# Mutations at the interface between an antibody Fv and CutA

The target was the divalent-cation tolerance protein CutA from Alphaproteobacteria. Its site combined strands bearing aromatic and charged side chains with neighbouring helices and glutamate-bearing loops.

Target sequence: MIKDKFCFVYVTVENFEQAELIAELAIKDKLVACANIFPESHSMFEWKGEVKLEKETVLLLKTLVNKYDLLEKLIIKNHVYETPCILKIDVSKGHKDFLKWVETSVSLSD

Starting Fv: VH: EVQLVQSGAEVKKPGESLKISCKGSGYKFTKHYQSWVRQMPGKGLEWMGFILVKISNTNYAPSFQGQVTISADKSISTAYLQWSSLKASDTAMYYCARRGAHAPERQLNSWGQGTLVTVSS VL: DIQMTQSPSSLSASVGDRVTITCRASQSVGTNLAWYQQKPGKAPKLLIYAASTLQSGVPSRFSGSGSGTDFTLTISSLQPEDFATYYCQQFDNGQVTFGQGTKVEIK

Folding the sequences together gives this model.
């Protein structure tokens, strides 16, 4: 295999409890190394001709690119929205020791 | 079309248990919030909590936490509201209602007909 | 724990009057506010959601406005069928709170 690549996965959810559920399951399944949960985010978007303001929770997951497809399926299964916001953000560079920790954290080897 | 059909009126004595039901049809039951709302005689609306079966999520208003149990049976698309020991102060109309699944649809857009619960000696 | 305060608690009005009901949240709820109409012995009926979006089938004399903490329901020309109790409802972080209600009576 050529070099493994790292990514964030950006997810918006309705509330902190839903972000916590997804993060816990993803960590237990070794699909992500860790998660950051930002309990209050203001989402703005147009709805039927008017700008709406929502309060949502942001979940940021740290993992390997090769975990993304399975992680996406887990998120969809545990997400309320039919069309959830799930975006992969590639990491081009990071602190070497932290990236190694991410890699080992999602390894299934004993 | 979306329909929520509730179980019939109940007359109970204090200390008895009770489980009332709300059957949903015309939508993906497990993917929508099933909420319960209390209205005491002559009073306003009080949200009690919800269940979302898809993610096994149950949430209660603080004043109802530990006072009632909200559950569901997905095989028959039915939500339940349950008391282990009724009090006279539980006398009220109880509505079930469905919430939308996506922002910005946070409203209770479909309501059941109500279940009158009377608790008296 | 967001508290919702409606004003007034009750009002008397005549057919054709412009009626304004306000709802204030103790903390910002963005545009996550809905308005319901309830007639005696009936389930509540949704009028407006997302602060200003009119529910399908609701007459255009009903309108909603506001964002953040202060919200208004307006009935531009009150009709006989509009004598009812009105409730605002907020959603925030998985919690729902209703205002205490505003009774609109004939006078």
């Amino acid at each position: 295999m050529i070099k493994d690549k790292f990514c964030f996965v950006y997810v918006t959810v309705e509330n902190f409890e839903q972000a916590e559920l997804i993060a816990e399951l993803a960590i237990k399944d070794k699909l992500v190394a860790c998660a950051n949960i930002f309990p209050e985010s203001h989402s703005m978007f147009e709805w039927k001709g008017e700008v709406k303001l929502e309060k949502e929770t942001v979940l940021l997951l740290k993992t390997l690119v090769n975990k993304y497809d399975l992680l996406e399926k887990l998120i969809i299964k545990n997400h309320v929205y039919e069309t959830p916001c799930i975006l992969k953000i590639d990491v081009s560079k990071g602190h070497k020791d932290f990236l190694k920790w991410v890699e080992t954290s999602v390894s299934l080897s004993d | 079309e979306v329909q929520l059909v509730q179980s019939g009126a109940e007359v109970k004595k204090p200390g008895e248990s009770l489980k009332i039901s709300c059957k949903g049809s015309g939508y993906k039951f497990t993917k929508h919030y099933q909420s319960w709302v209390r209205q005491m005689p002559g009073k306003g609306l009080e949200w009690m909590g919800f269940i979302l079966v898809k993610i096994s999520n149950t949430n209660y208003a603080p004043s109802f936490q530990g006072q009632v149990t909200i559950s569901a049976d997905k095989s028959i698309s039915t939500a339940y509201l349950q008391w282990s020991s009724l009090k006279a102060s539980d006398t009220a109309m109880y509505y079930c209602a469905r919430r939308g699944a996506h922002a910005p649809e946070r409203q209770l857009n479909s309501w059941g007909q109500g279940t009158l619960v009377t608790v008296s000696s | 724990d967001i508290q919702m305060t409606q004003s007034p608690s009750s009002l008397s009005a005549s057919v054709g009057d412009r009626v304004t009901i306000t709802c204030r949240a103790s903390q910002s709820v963005g545009t996550n506010l809905a308005w319901y109409q309830q007639k005696p012995g009936k389930a509540p009926k949704l009028l407006i959601y997302a602060a200003s979006t009119l529910q399908s089938g609701v007459p255009s004399r009903f309108s909603g406005s506001g964002s953040g903490t202060d919200f208004t329901l307006t009935i531009s020309s009150l009709q006989p069928e509009d004598f009812a109790t009105y409730y605002c409802q907020q959603f925030d972080n998985g919690q729902v709170t209703f205002g205490q209600g505003t009774k609109v009576e004939i006078k």

No Fv described here was made or assayed; all structures and outcomes were computed. Numbering is sequential along each chain, with antibody residues marked VH or VL and unmarked residues belonging to CutA. Each round mutated the best design so far, called the reference.

## CDR-H3 and the acidic patch

Round 1 introduced VH R99S, replacing an arginine that formed a salt bridge with E14. Set against the starting reference, the variant was a weaker predicted binder. It could not be placed reliably, so loss of the charge pair is only a likely cause.

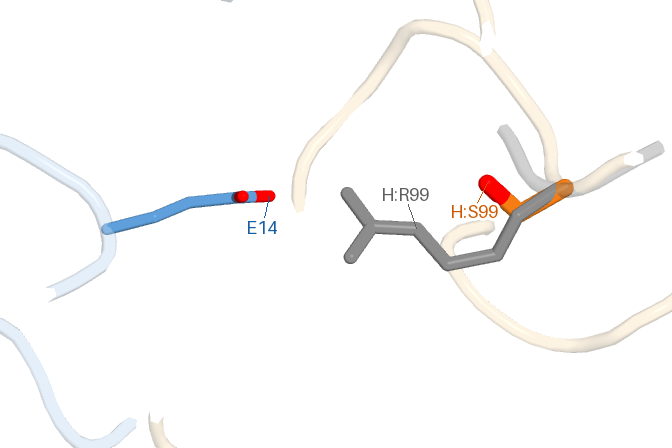
VH R99S beside E14, with the old side chain gray, the new one orange and target residues blue. Dashes in these pictures mark polar contacts in a single prediction; the text follows the consensus of the predictions, so the two can differ.

Round 2 combined VH I55P + VH R106A + VL N32L + VL N93D. VH I55 had packed against Q18, L21 and N78, and VH R106 had paired with E14, E54 and E56. VL N32 had hydrogen-bonded to E54, while VL N93 grazed N15 and F16. The mutations left the predicted hold on CutA far looser. No dependable pose emerged, although removing a positive charge from among glutamates plausibly contributed.

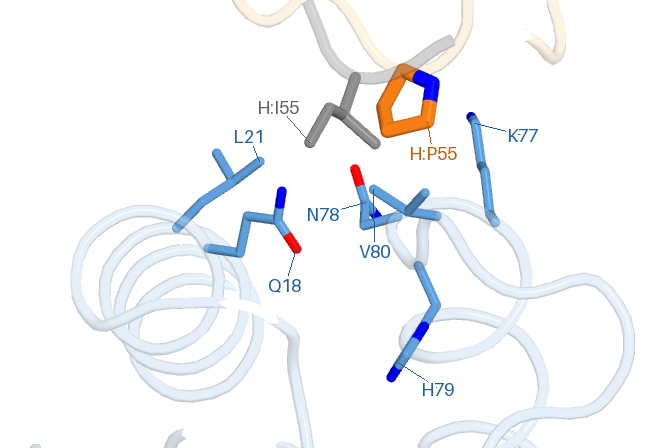
VH I55P, superimposed on the earlier pose, near Q18, L21 and N78.

Round 3 tested VH A103R, where alanine had rested against F45 and E54. Binding was expected to be stronger than the reference's, and the mutation was carried forward. Arginine packed against F45, E56 and Y81 and formed a salt bridge with E56, while VH A101 gained a backbone hydrogen bond to E82. Fuller occupation of this aromatic and acidic surface may explain the gain.

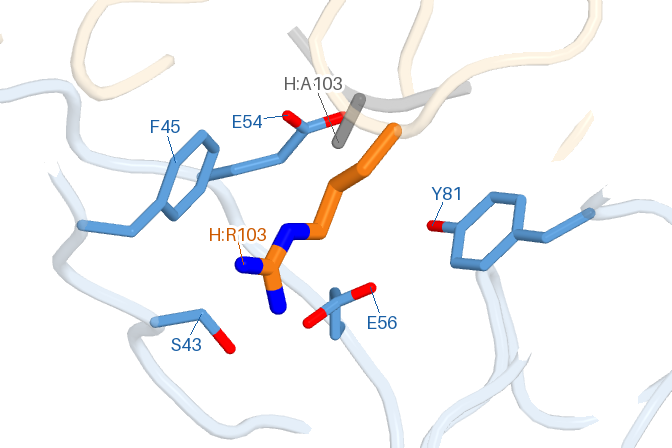
VH A103R among F45, E54, E56 and Y81.

In round 4, VH R106S replaced the arginine that paired with E14 and E54 and hydrogen-bonded to Y81. The variant was a weaker predicted binder than the reference. Serine only brushed E14, presumably lacking the length and charge to engage the acidic patch.

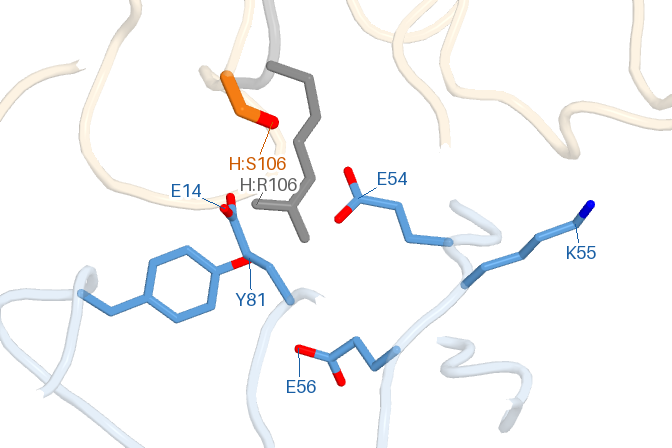
VH R106S with E14, E54, E56 and Y81.

## The strand edge and adjoining contacts

Round 5 examined VL T31Y. The threonine had lain against K52 and hydrogen-bonded to the L53 backbone. The mutation left the modelled hold far looser. Without a reliable pose the cause remained uncertain, but a bulky ring may not fit where the backbones meet.

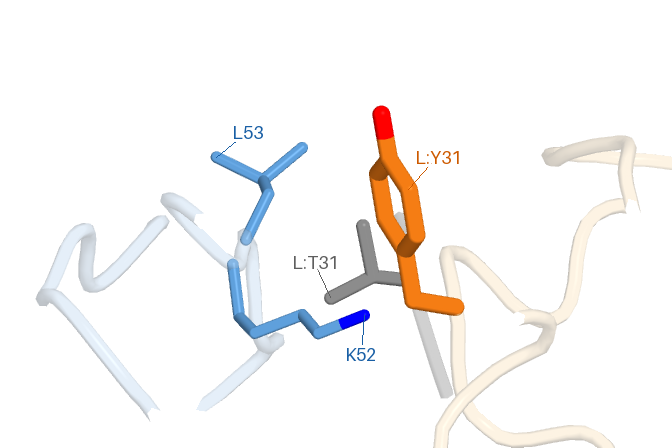
VL T31Y beside K52 and L53.

Round 6 introduced VH K31F + VH H102Y + VH P104V + VH R106Y. The original residues had, respectively, grazed V80, engaged E82, covered F45 and W47, and paired with E14 and E54. Expected binding was far weaker than the reference's. VH F31 made no lasting contact, VH Y102 retained E82, and VH V104 added K52 and E54. VH Y106 hydrogen-bonded to E54 and Y81 but could not form salt bridges, a plausible though unisolated cause.

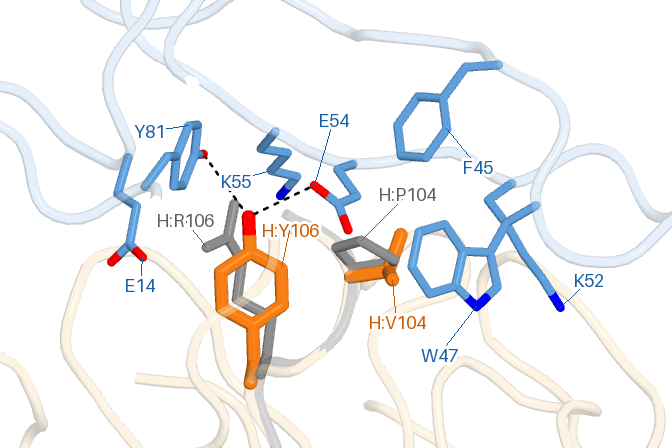
VH R106Y + VH P104V near E14, F45, W47, E54 and Y81.

Round 7 combined VH I55T + VH R99G + VH R106K + VL D92Y. The isoleucine had touched L21 and N78, the arginines had shared E14, and the aspartate had paired with K55. Against the reference, this was a far weaker predicted binder. Its placement was unresolved, and the accompanying charge losses prevented a judgment on lysine alone.

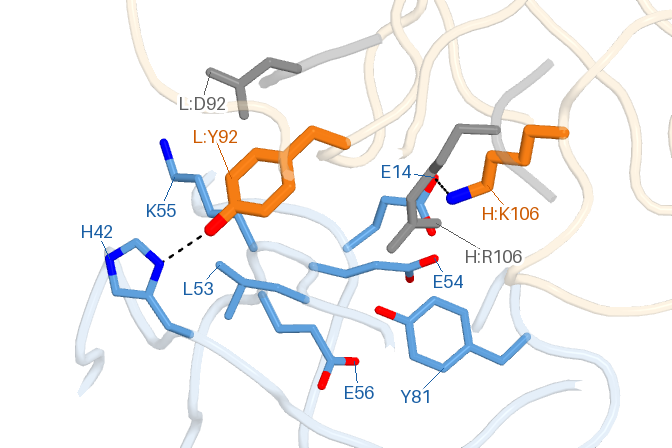
VH R106K + VL D92Y with E14, E54, K55 and E56.

Round 8 tested VL S28D + VL V29N + VL T31D + VL G94L. VL S28 and VL T31 had made backbone hydrogen bonds to K55 and L53, respectively, while VL V29 skimmed L53 and VL G94 skimmed N15. The set left the computed hold far looser. No trustworthy pose was found; added carboxylates may have been unfavourable near an already acidic surface.

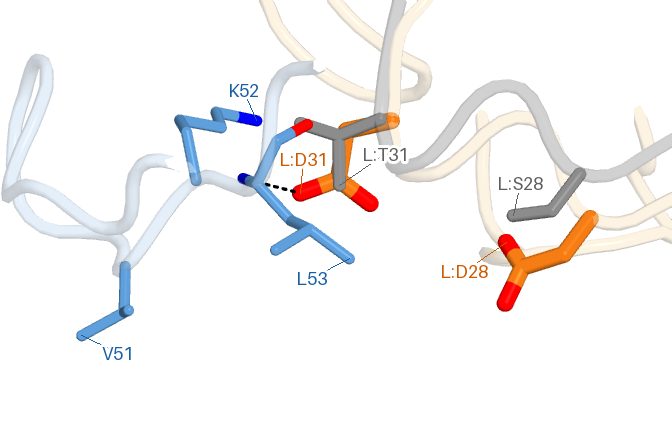
VL T31D + VL S28D beside V51, K52 and L53.

## CDR-H2, the helices and the VL flank

Round 9 introduced VH L52F + VH N57Y + VH A101T + VL G30L. VH L52 had contacted V80, VH N57 had no stable partner, VH A101 had bonded to the E82 backbone, and VL G30 had scarcely reached L53. Binding was expected to be stronger, and the variant became the reference.

VH F52 retained V80, while VH Y57 hydrogen-bonded to N15 and E17 and packed against E17 and Q18. VL L30 spread across H42, L53, E54 and K55. VH T101 lost the E82 contact, although VH K28 gained a salt bridge there. The added contacts probably outweighed the losses, but no mutation was tested alone.

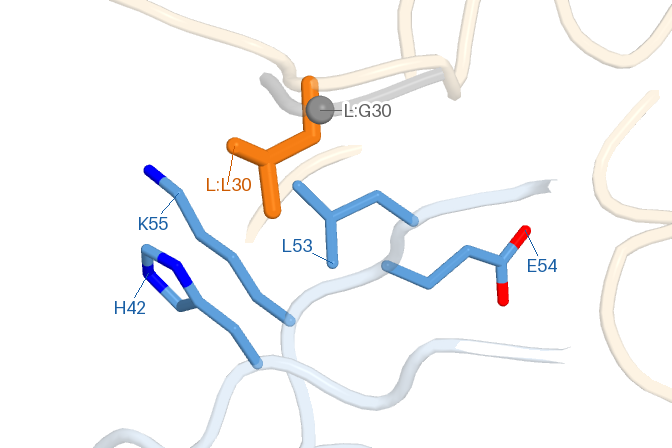
VL G30L with H42, L53, E54 and K55.

Round 10 combined VH F52L + VH K54V + VH R106G + VL G94Y. These positions had, in order, touched V80, bonded to the I76 and H79 backbones, paired with E14 and E54, and grazed N15. The variant was a far weaker predicted binder than the reference. It had no well-defined pose, with loss of the basic side chains a reasonable suspect.

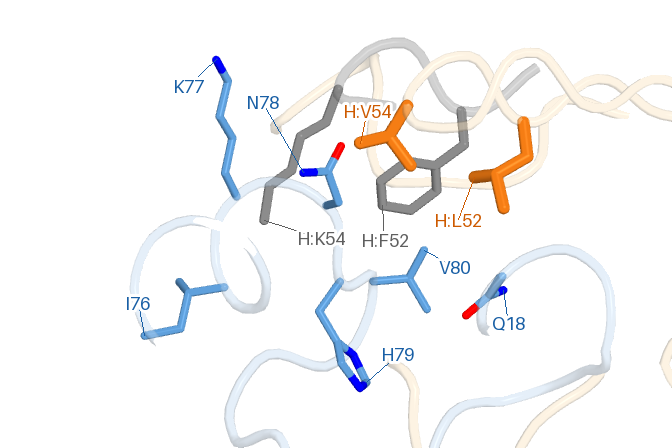
VH K54V + VH F52L near I76, K77, H79 and V80.

In round 11, VH F52R replaced the ring lying against V80. The mutation left the predicted hold looser. Arginine reached E17 and the N78 backbone, but its packing against V80 was absent and VH Y33 lost E14. The new polar contacts apparently did not compensate.

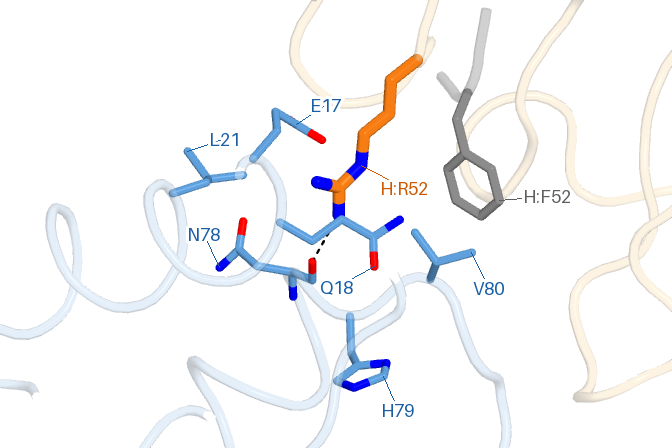
VH F52R among E17, N78 and V80.

Round 12 tested VH R103S + VL N32I + VL F91L. The arginine had engaged S43, F45 and E56, the asparagine had brushed L53 and E54, and the phenylalanine had no persistent partner. Expected binding was weaker than the reference's. VH S103 hydrogen-bonded to E54, VL I32 packed against E54 and K55, and VL L91 remained unengaged. Reduced coverage of F45 may have mattered, as may a lost bond between VL S28 and K55.

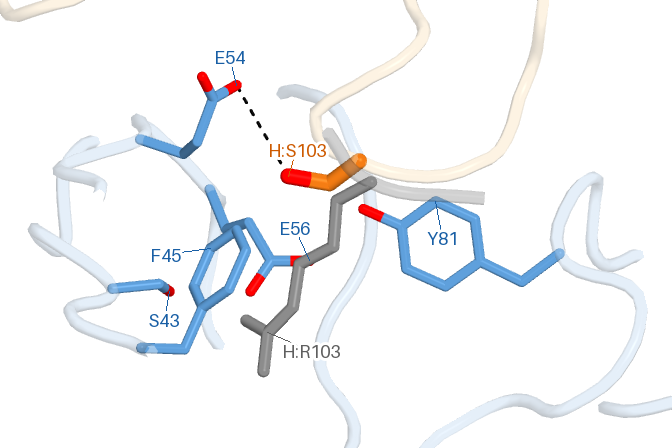
VH R103S with S43, F45, E54 and E56.

Round 13 introduced VH I55F + VH Y57F + VL S52R. The isoleucine had contacted L21, N78 and V80; the tyrosine had hydrogen-bonded to N15 and E17, and the serine to E50 and K52. Set against the reference, the variant was a far weaker predicted binder. VH F55 lost V80, VH F57 kept only packing against E17, and VL R52 paired with E50. VH K54 also lost I76 and K77, suggesting cumulative disruption.

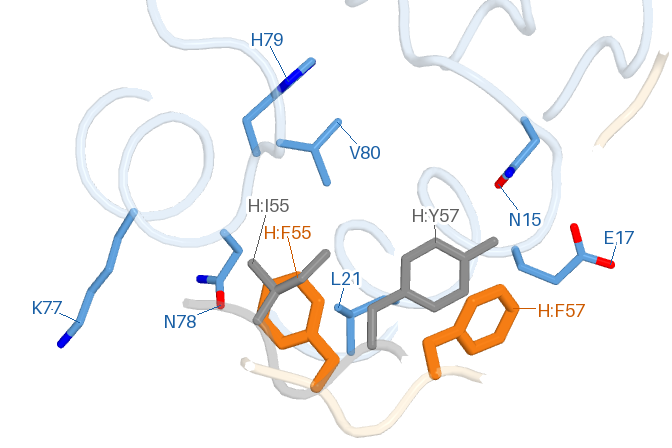
VH I55F + VH Y57F near N15, E17, L21, N78 and V80.

Round 14 combined VH R99T + VL L30E + VL S52H + VL D92P. The arginine and aspartate had paired with E14 and K55, respectively; the leucine had covered H42 and L53 through K55, and the serine had bonded to E50 and K52. The mutations left the modelled hold far looser. No reliable pose resulted, but losing both charge pairing and nonpolar packing was probably costly.

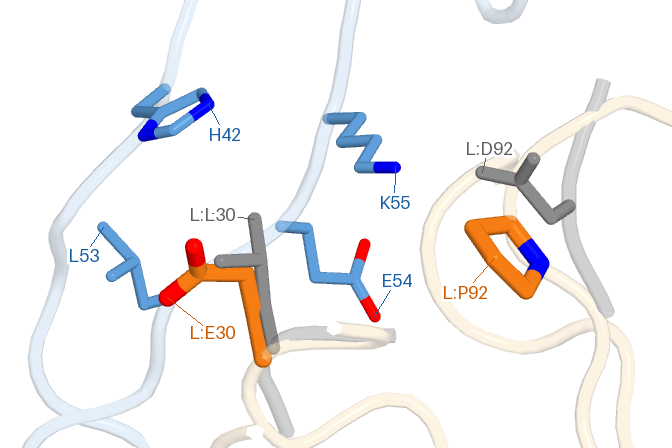
VL L30E + VL D92P, superimposed on the earlier pose, beside H42, L53, E54 and K55.

## The surfaces around N15 and F45

Round 15 isolated VH Y57F, removing the hydroxyl from the tyrosine that bonded to N15 and E17. Binding was expected to be weaker than the reference's. The ring still packed against E17 and Q18 but made no hydrogen bonds, suggesting that the hydroxyl mattered. The larger decline in round 13 therefore probably involved its other mutations too.

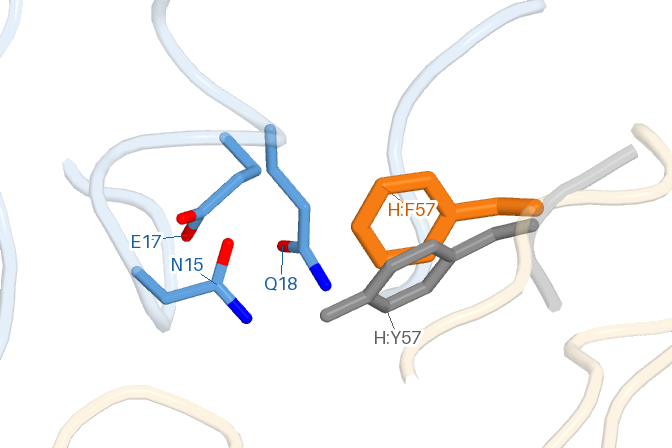
VH Y57F with N15, E17 and Q18.

Round 16 tested VL N32S + VL G94S + VL V96L. The asparagine had lightly touched L53 and E54, the glycine had grazed N15, and the valine had no consistent contact. The variant was a stronger predicted binder and became the reference. VL S94 hydrogen-bonded to N15, while contacts at the other positions were unchanged. That bond may have helped, although indirect effects of the other mutations could not be excluded.

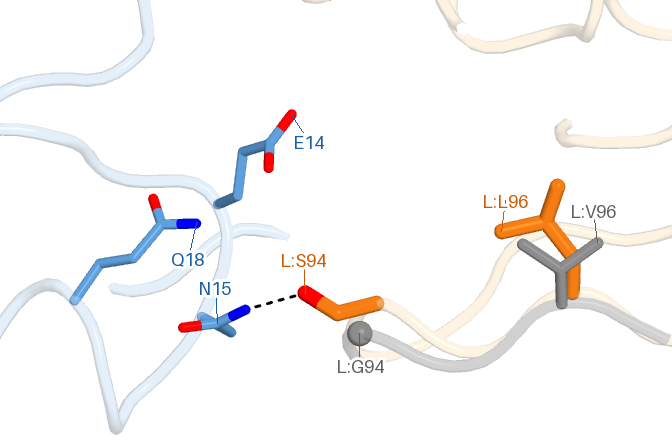
VL G94S + VL V96L near E14, N15 and Q18.

In round 17, VH Y57H replaced the tyrosine that bonded to N15 and E17 and lay against Q18. The mutation left the predicted hold looser. Histidine made only glancing contact with E17, probably because its polar atoms could not reach as far as the tyrosine hydroxyl.

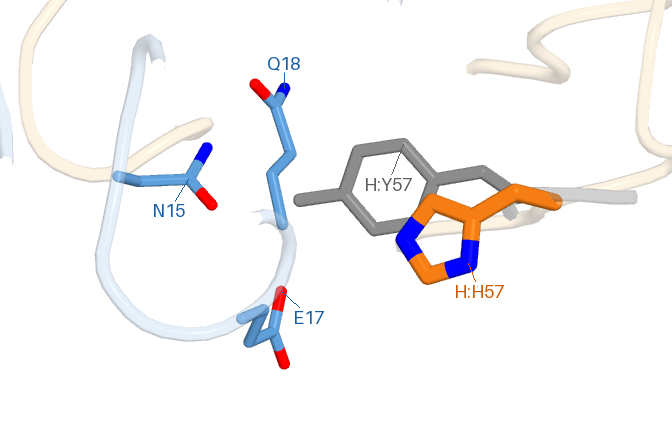
VH Y57H beside N15, E17 and Q18.

Round 18 examined VH R103P, where arginine had packed against F45 and paired with E56. Expected binding was on par with that of the reference, which was retained. Proline packed against F45, E54 and Y81 and its neighbours gained contacts, whereas VH R106 lost its bonds to E56 and Y81. Packing could apparently substitute for charge at this position.

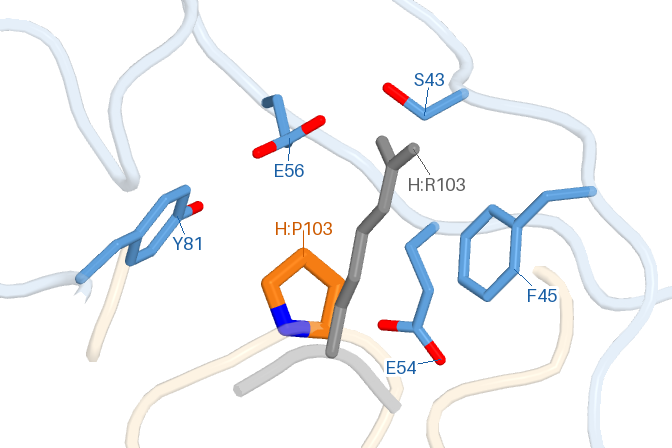
VH R103P among F45, E54, E56 and Y81.

## The interface as a whole

The best design came from round 16 and carried VH L52F + VH N57Y + VH A101T + VH A103R + VL G30L + VL N32S + VL G94S + VL V96L. Its predicted binding was far stronger than the starting Fv's, and its interface was modelled with moderate confidence.

Final Fv: VH: EVQLVQSGAEVKKPGESLKISCKGSGYKFTKHYQSWVRQMPGKGLEWMGFIFVKISYTNYAPSFQGQVTISADKSISTAYLQWSSLKASDTAMYYCARRGTHRPERQLNSWGQGTLVTVSS VL: DIQMTQSPSSLSASVGDRVTITCRASQSVLTSLAWYQQKPGKAPKLLIYAASTLQSGVPSRFSGSGSGTDFTLTISSLQPEDFATYYCQQFDNSQLTFGQGTKVEIK

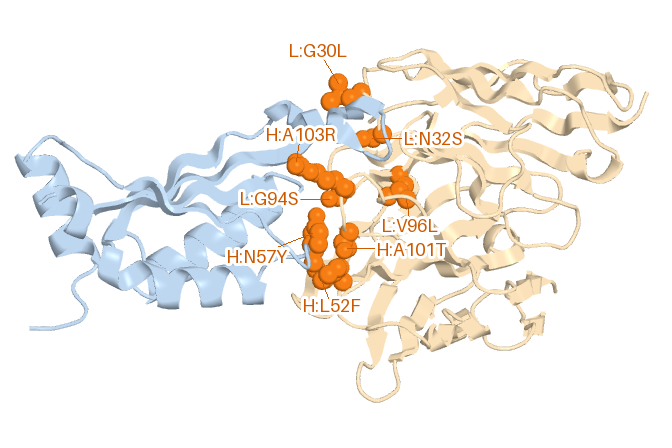
The final complex, with CutA pale blue, the Fv pale orange and side chains that differ from the start shown as orange spheres.

The predictions favoured arginines at VH 99 and VH 106 against the acidic patch around E14, a nonpolar side chain at VH 52 against V80, and tyrosine at VH 57 to reach N15 and E17. At VH 103, either arginine or proline served against F45. Along the strand, they favoured a compact threonine at VL 31 beside the L53 backbone. Support for VH K54, VH I55, VL L30, VL S52, VL D92 and VL S94 was less direct, resting on contacts and combined mutations. The predictions argued against short neutral residues at VH 99 or VH 106, arginine at VH 52, loss of the VH 57 hydroxyl, a bulky ring at VL 31 and, more tentatively, added acidic residues in CDR-L1.